# Side-chain substitutions in a minibinder against a YceI-like protein

The site on this lipid/polyisoprenoid-binding YceI-like domain-containing protein from Bacteroidota poses a problem of mixed chemistry. A helix bearing both charged and nonpolar side chains lies beside loops rich in hydrophobic residues, and a binder must cover the greasy surface while accommodating the polar groups. All structures and effects on binding described here come from computation, not measurement.

Target sequence: MTQWNIDPGHSQIGFKVKHLGIANVSGFFRAFSGTVQTDNENFEHASVTFTLEVQSIDTNNKERDGHLTSNIFFDAAQFPTITFNGVLANDTLKGELTILNNTRPVTLQVEHTGSGIGRFNDHRAGFEINGKINRKDFGLNFHLLNDAGNLIVGDDVKLSGEIELIRL

Starting 75-residue binder: MKYSLKRVFKVGDEARERFPGKVSDEELIHLMLFADDIESAREAFETSIELVKDPEVKAFLEEEYKLFEEWVASQ

Computed backbone of the complex, before any changes:
């Protein structure tokens, strides 16, 4: 078994919430960590553990970030982290995502974008991760209908990751 | 000058403070998350005004919306 760590300096974790008729909210979580354990170079059946810090949310708007981390949304004071534990197999990452006090199974799509030796002779592997979740499954609820009964804010949150791993 | 897009993000906070127990976070969250530009702020006001049930909170939001539109017209 070989352990790999996420290199936060060469990785990004992002999200987007679609809002029909209003601008989308998108952003990043700037502080996170994770480990991957595998016994092969193809990352088949690799064990993945991942944690991000809710307070690191960055939507390029400090008022919105303050509201997102407050008790009206993520409640970072009570739930400071979002966690994922799962297994990478081929092109899928299946596991359990925890937001607030809600843990739900999720499946994300993964592309292994390459492997190589970095400029300091460290072994590195790159991945692109994409998927979506339904925010209501995690207690991030709000329903809005206009006068005609149409849903204004989508339930789907698009997740994205550009991940570089370093072998220990 | 009183109004700006930054003020719109604070309208929900003021409503919560002034009218405790009369408005929910769900009724206000669009003003708190989705007011990045004039069109988005306008839609967020209309959405929150539609959702709010308490007439005093609704009247407060309608007055704030009126002030917002006066500010827009002055730009």
């Amino acid at each position: 078994m070989t352990q790999w760590n996420i290199d936060p300096g060469h990785s990004q974790i992002g999200f987007k919430v679609k809002h029909l008729g209003i601008a989308n909210v998108s952003g990043f979580f700037r502080a996170f960590s994770g480990t991957v354990q595998t016994d092969n170079e193809n990352f088949e059946h690799a064990s993945v553990t991942f944690t991000l810090e809710v307070q690191s949310i960055d939507t390029n708007n400090k008022e919105r970030d303050g509201h997102l981390t407050s008790n009206i949304f993520f409640d970072a004071a009570q739930f400071p982290t979002i966690t994922f534990n799962g297994v990478l197999a081929n092109d899928t990452l299946k596991g359990e995502l925890t937001i607030l006090n809600n843990t739900r199974p999720v499946t994300l799509q993964v592309e292994h974008t390459g492997s190589g030796i970095g400029r300091f002779n460290d072994h590195r592997a790159g991945f692109e991760i994409n998927g979506k979740i339904n925010r209501k499954d995690f207690g991030l609820n709000f329903h809005l209908l206009n006068d005609a009964g149409n849903l204004i804010v989508g339930d789907d949150v698009k997740l994205s990751g550009e991940i570089e791993l370093i072998r220990l | 000058m009183k109004y700006s897009l930054k003020r719109v993000f604070k309208v929900g906070d003021e409503a919560r403070e002034r009218f405790p127990g009369k408005v929910s976070d769900e009724e206000l969250i669009h003003l708190m998350l989705f007011a990045d530009d004039i069109e988005s702020a306008r839609e967020a006001f209309e959405t929150s005004i539609e959702l709010v049930k308490d007439p005093e909170v609704k009247a407060f939001l309608e007055e704030e919306y009126k002030l917002f539109e006066e500010w827009v017209a002055s730009q």

Helix 1 of the binder lies against target E63, R64 and H67, while helix 2 and the following loop reach from there to target I72, F142, L144 and V153. Each variant is compared with the parent sequence, meaning the best design up to that point.

## Binder helix 2 and the following loop

L33F, in helix 2, is predicted to be neutral and is not retained. Leucine packs against target R64 and L68 and makes a backbone hydrogen bond to R64. Phenylalanine preserves these and also reaches target H67, I72 and F73, but the broader contact brings no evident gain.

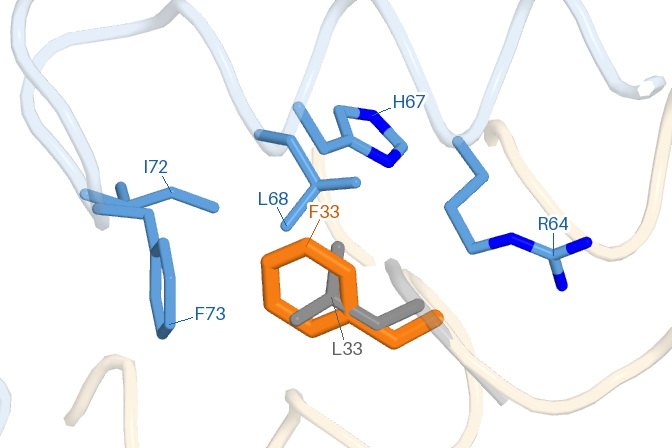
Binder L33F beside target R64, H67, L68, I72 and F73, with the old side chain in gray, the new one in orange and target residues in blue. The close-ups each come from a single predicted structure, whose polar contacts are dashed; the text goes by what most predictions agree on, which may be fewer bonds.

The combination E26I, L33E, F34N and E50G ranks far worse, and no reliable pose is obtained. In the parent, binder L33 lies against target L68, and F34 against target H19, V25 and V153. Polar replacements plausibly suit these largely nonpolar surfaces poorly, although the loss of the E26 and E50 side chains, which hydrogen-bond to the target backbone, may also contribute.

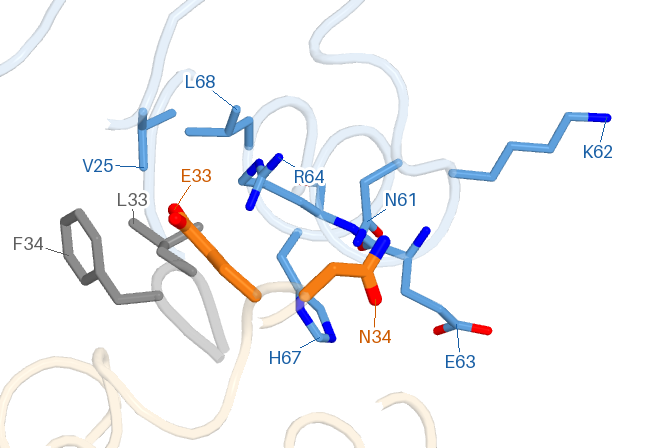
Binder L33E and F34N, laid onto the parent's pose, near target V25, R64, H67 and L68.

M32F is predicted to be beneficial and enters the parent sequence. Both side chains pack against target H67 and I72, with the same backbone hydrogen bond to H67, so the rigid ring may simply fit this surface better than flexible methionine. Elsewhere, binder R16 gains contact with target I72, and binder H30 with target I152.

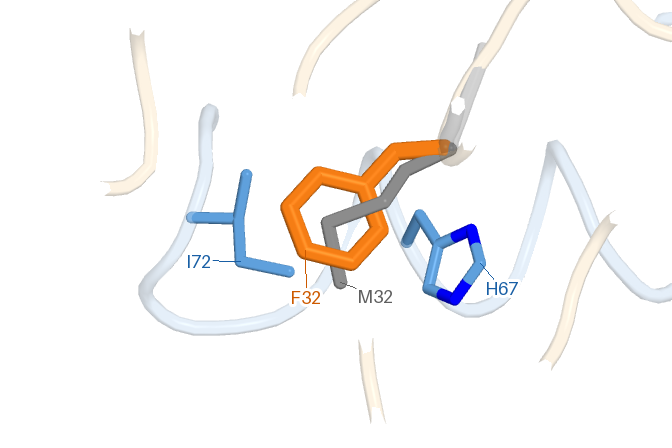
Binder M32F with target H67 and I72.

## The faces of binder helices 1 and 2

With F9E and R16L, both in helix 1, predicted binding is much weaker and the binder cannot be placed with confidence. The parent's F9 covers target N61, E63, R64 and H67, while its R16 hydrogen-bonds to target N71 and rests on I72. Exchanging a ring for a carboxylate beside target E63 could cost packing and add repulsion, but the two substitutions are not separated.

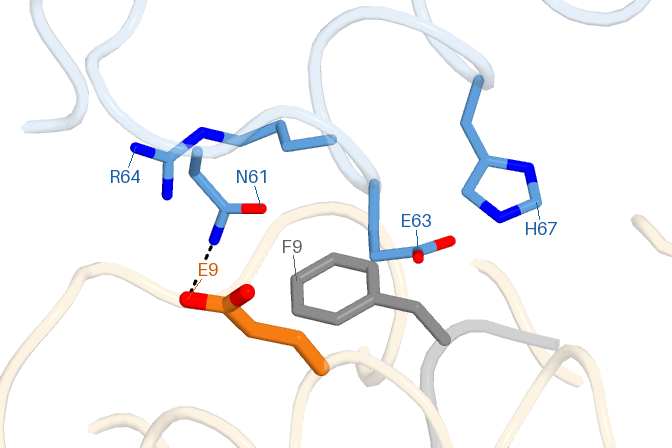
Binder F9E with target N61, E63, R64 and H67.

H30L together with L33F ranks better, and both are carried forward. Binder H30 contacts target H19, L144 and I152, whereas leucine keeps only I152, a good chemical match. F33 again extends to target H67, I72 and F73. Its earlier neutrality points to H30L or to the pairing, though that comparison preceded M32F.

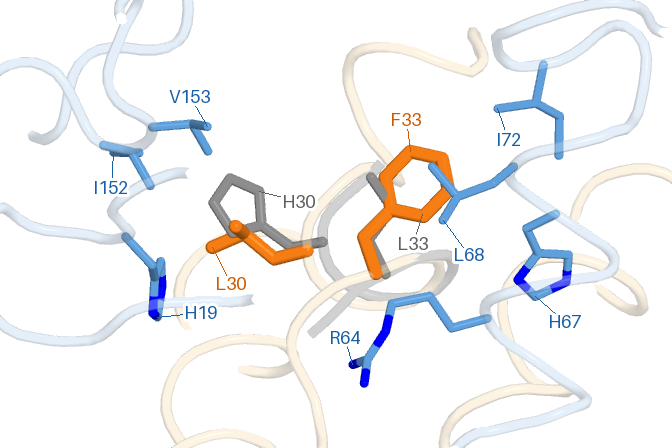
Binder H30L and L33F with target H19, R64, H67, L68, I72 and I152.

The variant carrying R16F, F33I, F34Y and E43H is predicted to be strongly deleterious. Isoleucine at 33 loses target H67, L68 and I72, and tyrosine at 34 trades target V153 for A23. Binder F16 only grazes target I72 and lacks the hydrogen bond to N71, while H43 rests on target I22 instead of bonding to H19. Thinner central packing is a plausible cause among several.

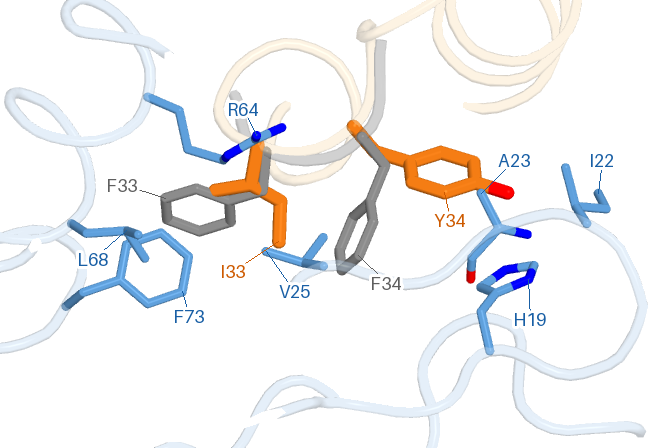
Binder F33I and F34Y with target H19, A23, V25, R64, L68 and F73.

E26R, F32V, E43D and T47I together rank much worse, leaving no dependable model of the complex. Valine is short and β-branched, and probably cannot cover target H67 and I72 as F32 does. E26R also reverses the charge of a side chain that hydrogen-bonds to the backbone of target H143. The effects of these and the two helix 3 substitutions cannot be disentangled.

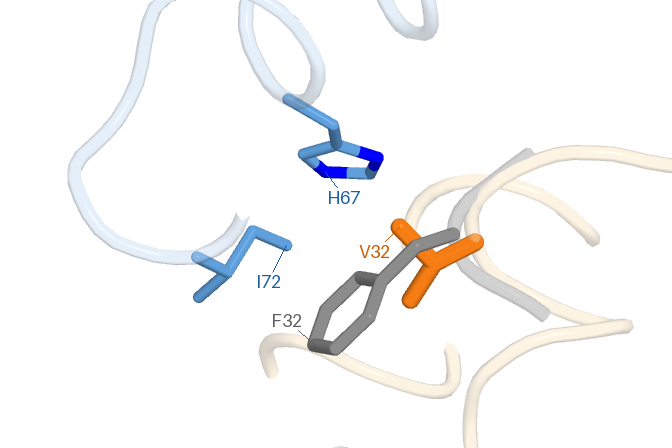
Binder F32V with target H67 and I72.

Predicted binding is far weaker with F9E, I29F, F33W and D36L, and the pose is unresolved. D36L removes the salt bridge to target R64, and F9E again puts an acid near target E63. Larger side chains at 29 and 33 may also crowd surfaces that the parent already covers, around target F142 and L68 respectively.

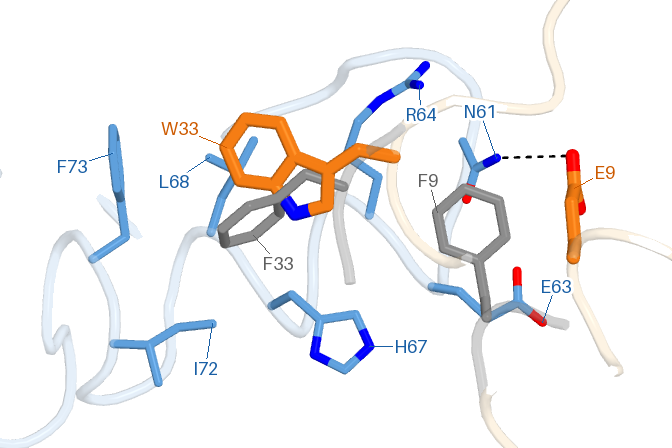
Binder F9E and F33W with target N61, E63, R64, H67, L68, I72 and F73.

## Binder helix 3 and the aromatic contacts

T47L, in helix 3, leaves the ranking essentially unchanged and is set aside. Threonine only brushes target I152, whereas leucine packs against it. The new nonpolar contact may be too peripheral to matter.

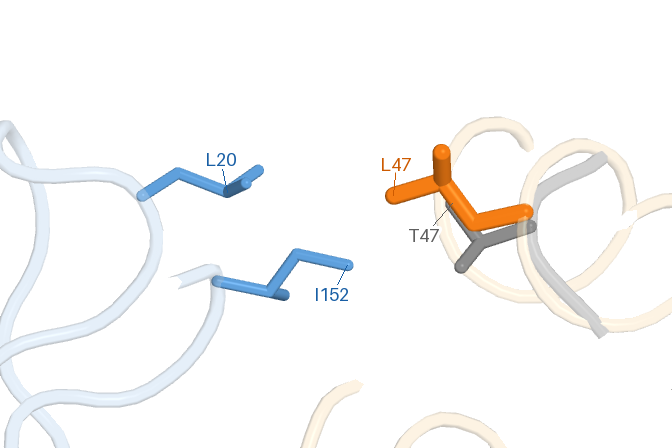
Binder T47L with target L20 and I152.

Combining D13K, I29F, F33M and E50K is predicted to be highly deleterious. Lysine at 13 loses the hydrogen bond to target H67, and methionine at 33 no longer reaches target I72. Binder F29 adds contact with target F73, and K50 turns a like-charge approach to target D147 into a salt bridge. These apparent gains do not rescue the variant.

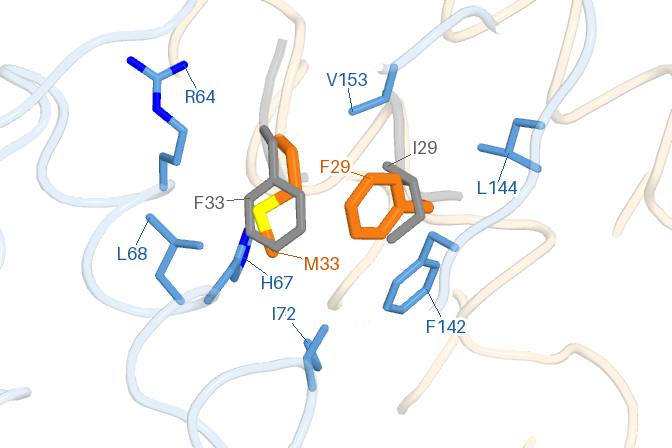
Binder I29F and F33M with target R64, H67, L68, I72, F142 and L144.

F9Y ranks about level with the parent sequence, which stays as it is. Tyrosine keeps the packing on target N61, E63 and R64, and adds contact with H67 and a hydrogen bond to R64. The position seems to accept either ring, with the new bond perhaps only repaying the cost of displacing water.

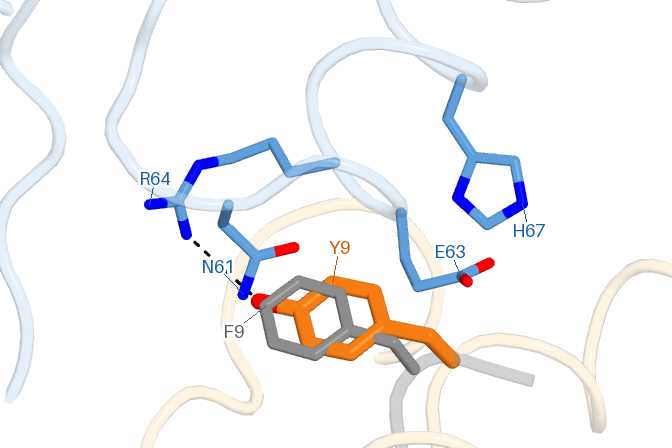
Binder F9Y with target N61, E63, R64 and H67.

The pair F33W and T47G ranks far worse. Tryptophan reaches target F142 but gives up H67 and I72, and glycine loses the faint contact with target I152. Binder L30 and L51 gain contacts, while K6, R16 and I29 lose theirs with target E63, N71 and L144, respectively. The bulky indole may shift the binder, although glycine could also destabilize helix 3.

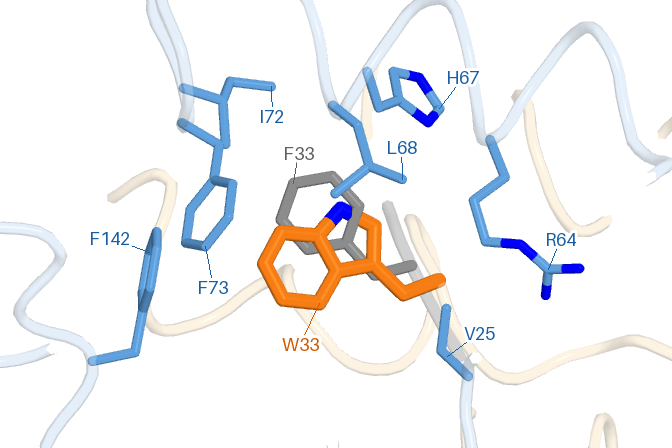
Binder F33W with target R64, H67, L68, I72, F73 and F142.

## Polar positions around the interface

K6R with D13F gives much weaker predicted binding. Arginine packs on target E63 just as lysine does. Phenylalanine at 13 lies against target H67 and I72 but cannot reproduce the aspartate's hydrogen bond to H67, making it the likelier, though unproven, cause.

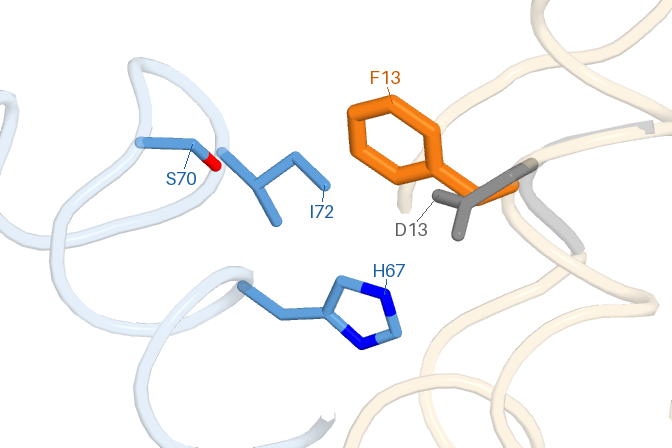
Binder D13F with target H67, S70 and I72.

A large drop in ranking accompanies D13Y and R16S. Tyrosine scarcely meets target H67, and serine makes no lasting contact in place of those with target N71 and I72. Binder F32 also loses its backbone hydrogen bond to H67, and K6 its contact with target E63. Every replacement of D13 tried removes its bond to H67, suggesting that this bond matters, although none is tested alone.

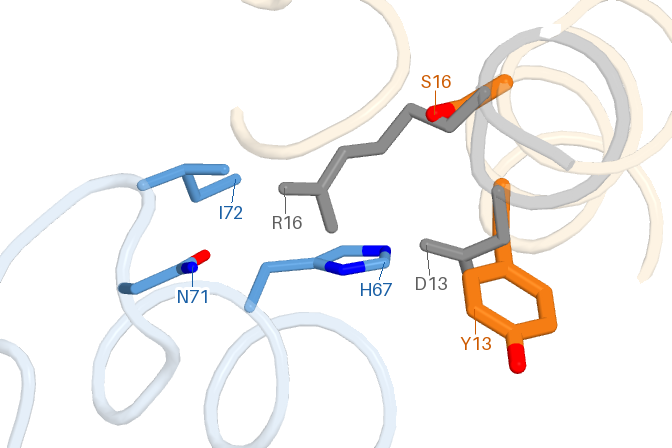
Binder D13Y and R16S with target H67, N71 and I72.

E43K is predicted to be neutral and is not adopted. Glutamate hydrogen-bonds to target H19, whereas lysine packs against target I22. Tolerance of a charge reversal suggests that this helix 3 position contributes little.

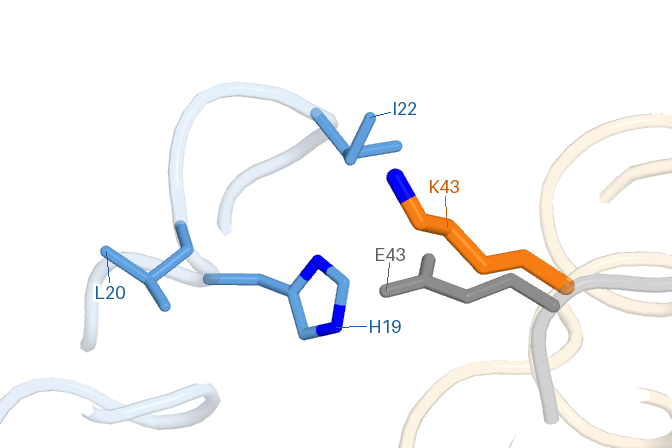
Binder E43K with target H19, L20 and I22.

With D25T, T47L, E50K and Y65L, predicted binding is stronger, and all four join the parent sequence. Threonine at 25 keeps the packing on target I72 while removing a charge beside it. Binder K50 hardly touches target D147, but the like-charge pairing is gone. L47, neutral by itself, lightly contacts target I22 and I152, and position 65 in helix 4 has no stable target contact before or after. Relief of unfavorable charge is a reasonable inference, though no single substitution can be credited. The gain comes despite binder R16 losing target N71 and I72.

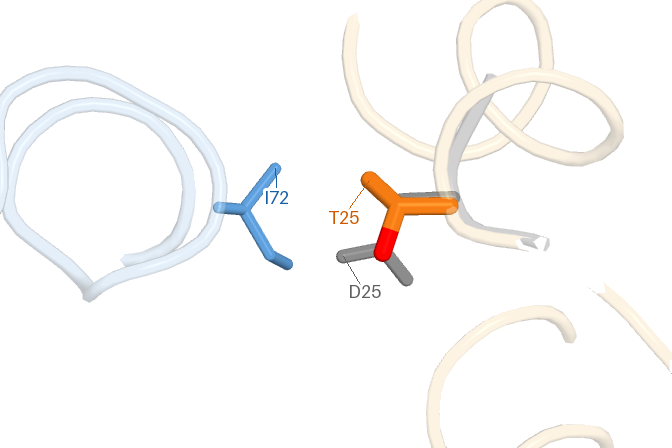
Binder D25T with target I72.

## The assembled interface

The best design overall carries D25T, H30L, M32F, L33F, T47L, E50K and Y65L. It ranks far better than the starting binder, and its interface is predicted with confidence.

Final binder sequence: MKYSLKRVFKVGDEARERFPGKVSTEELILLFFFADDIESAREAFELSIKLVKDPEVKAFLEEELKLFEEWVASQ

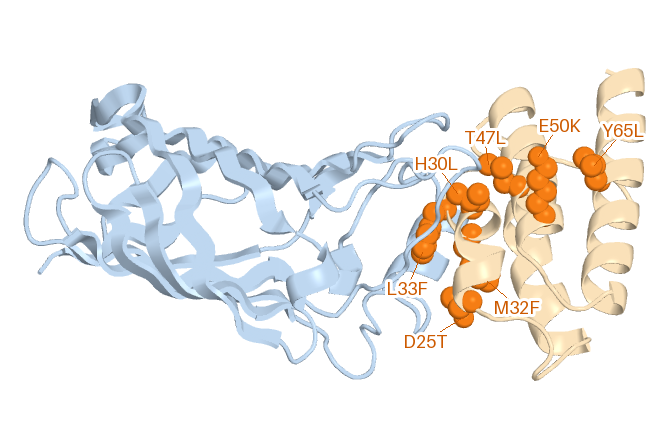
The final complex, with the target in pale blue, the binder in pale orange and side chains that differ from the start as orange spheres.

The predictions favor a hydrophobic core on binder helix 2 and the following loop. Phenylalanine at 32, against target H67 and I72, has the most direct support. Beside it, F33 spans target R64 to F73, I29 and L30 provide aliphatic contacts with target F142, L144 and I152, and F34 covers target V25 and V153. On helix 1, position 9 takes phenylalanine or tyrosine.

Around this core, the models favor keeping binder D13 for target H67, E26 for the backbone of target H143, and D36 for target R64 and N61. An uncharged residue at 25 and lysine at 50 appear suitable, while positions 43 and 47 tolerate some variation.

The changes to avoid are inferred from combined substitutions: an acid at 9, bulky replacements for D13 or I29, valine at 32, polar residues at 33 or 34, and isoleucine, methionine or tryptophan in place of F33. Additional contacts alone do not reliably strengthen predicted binding to this target.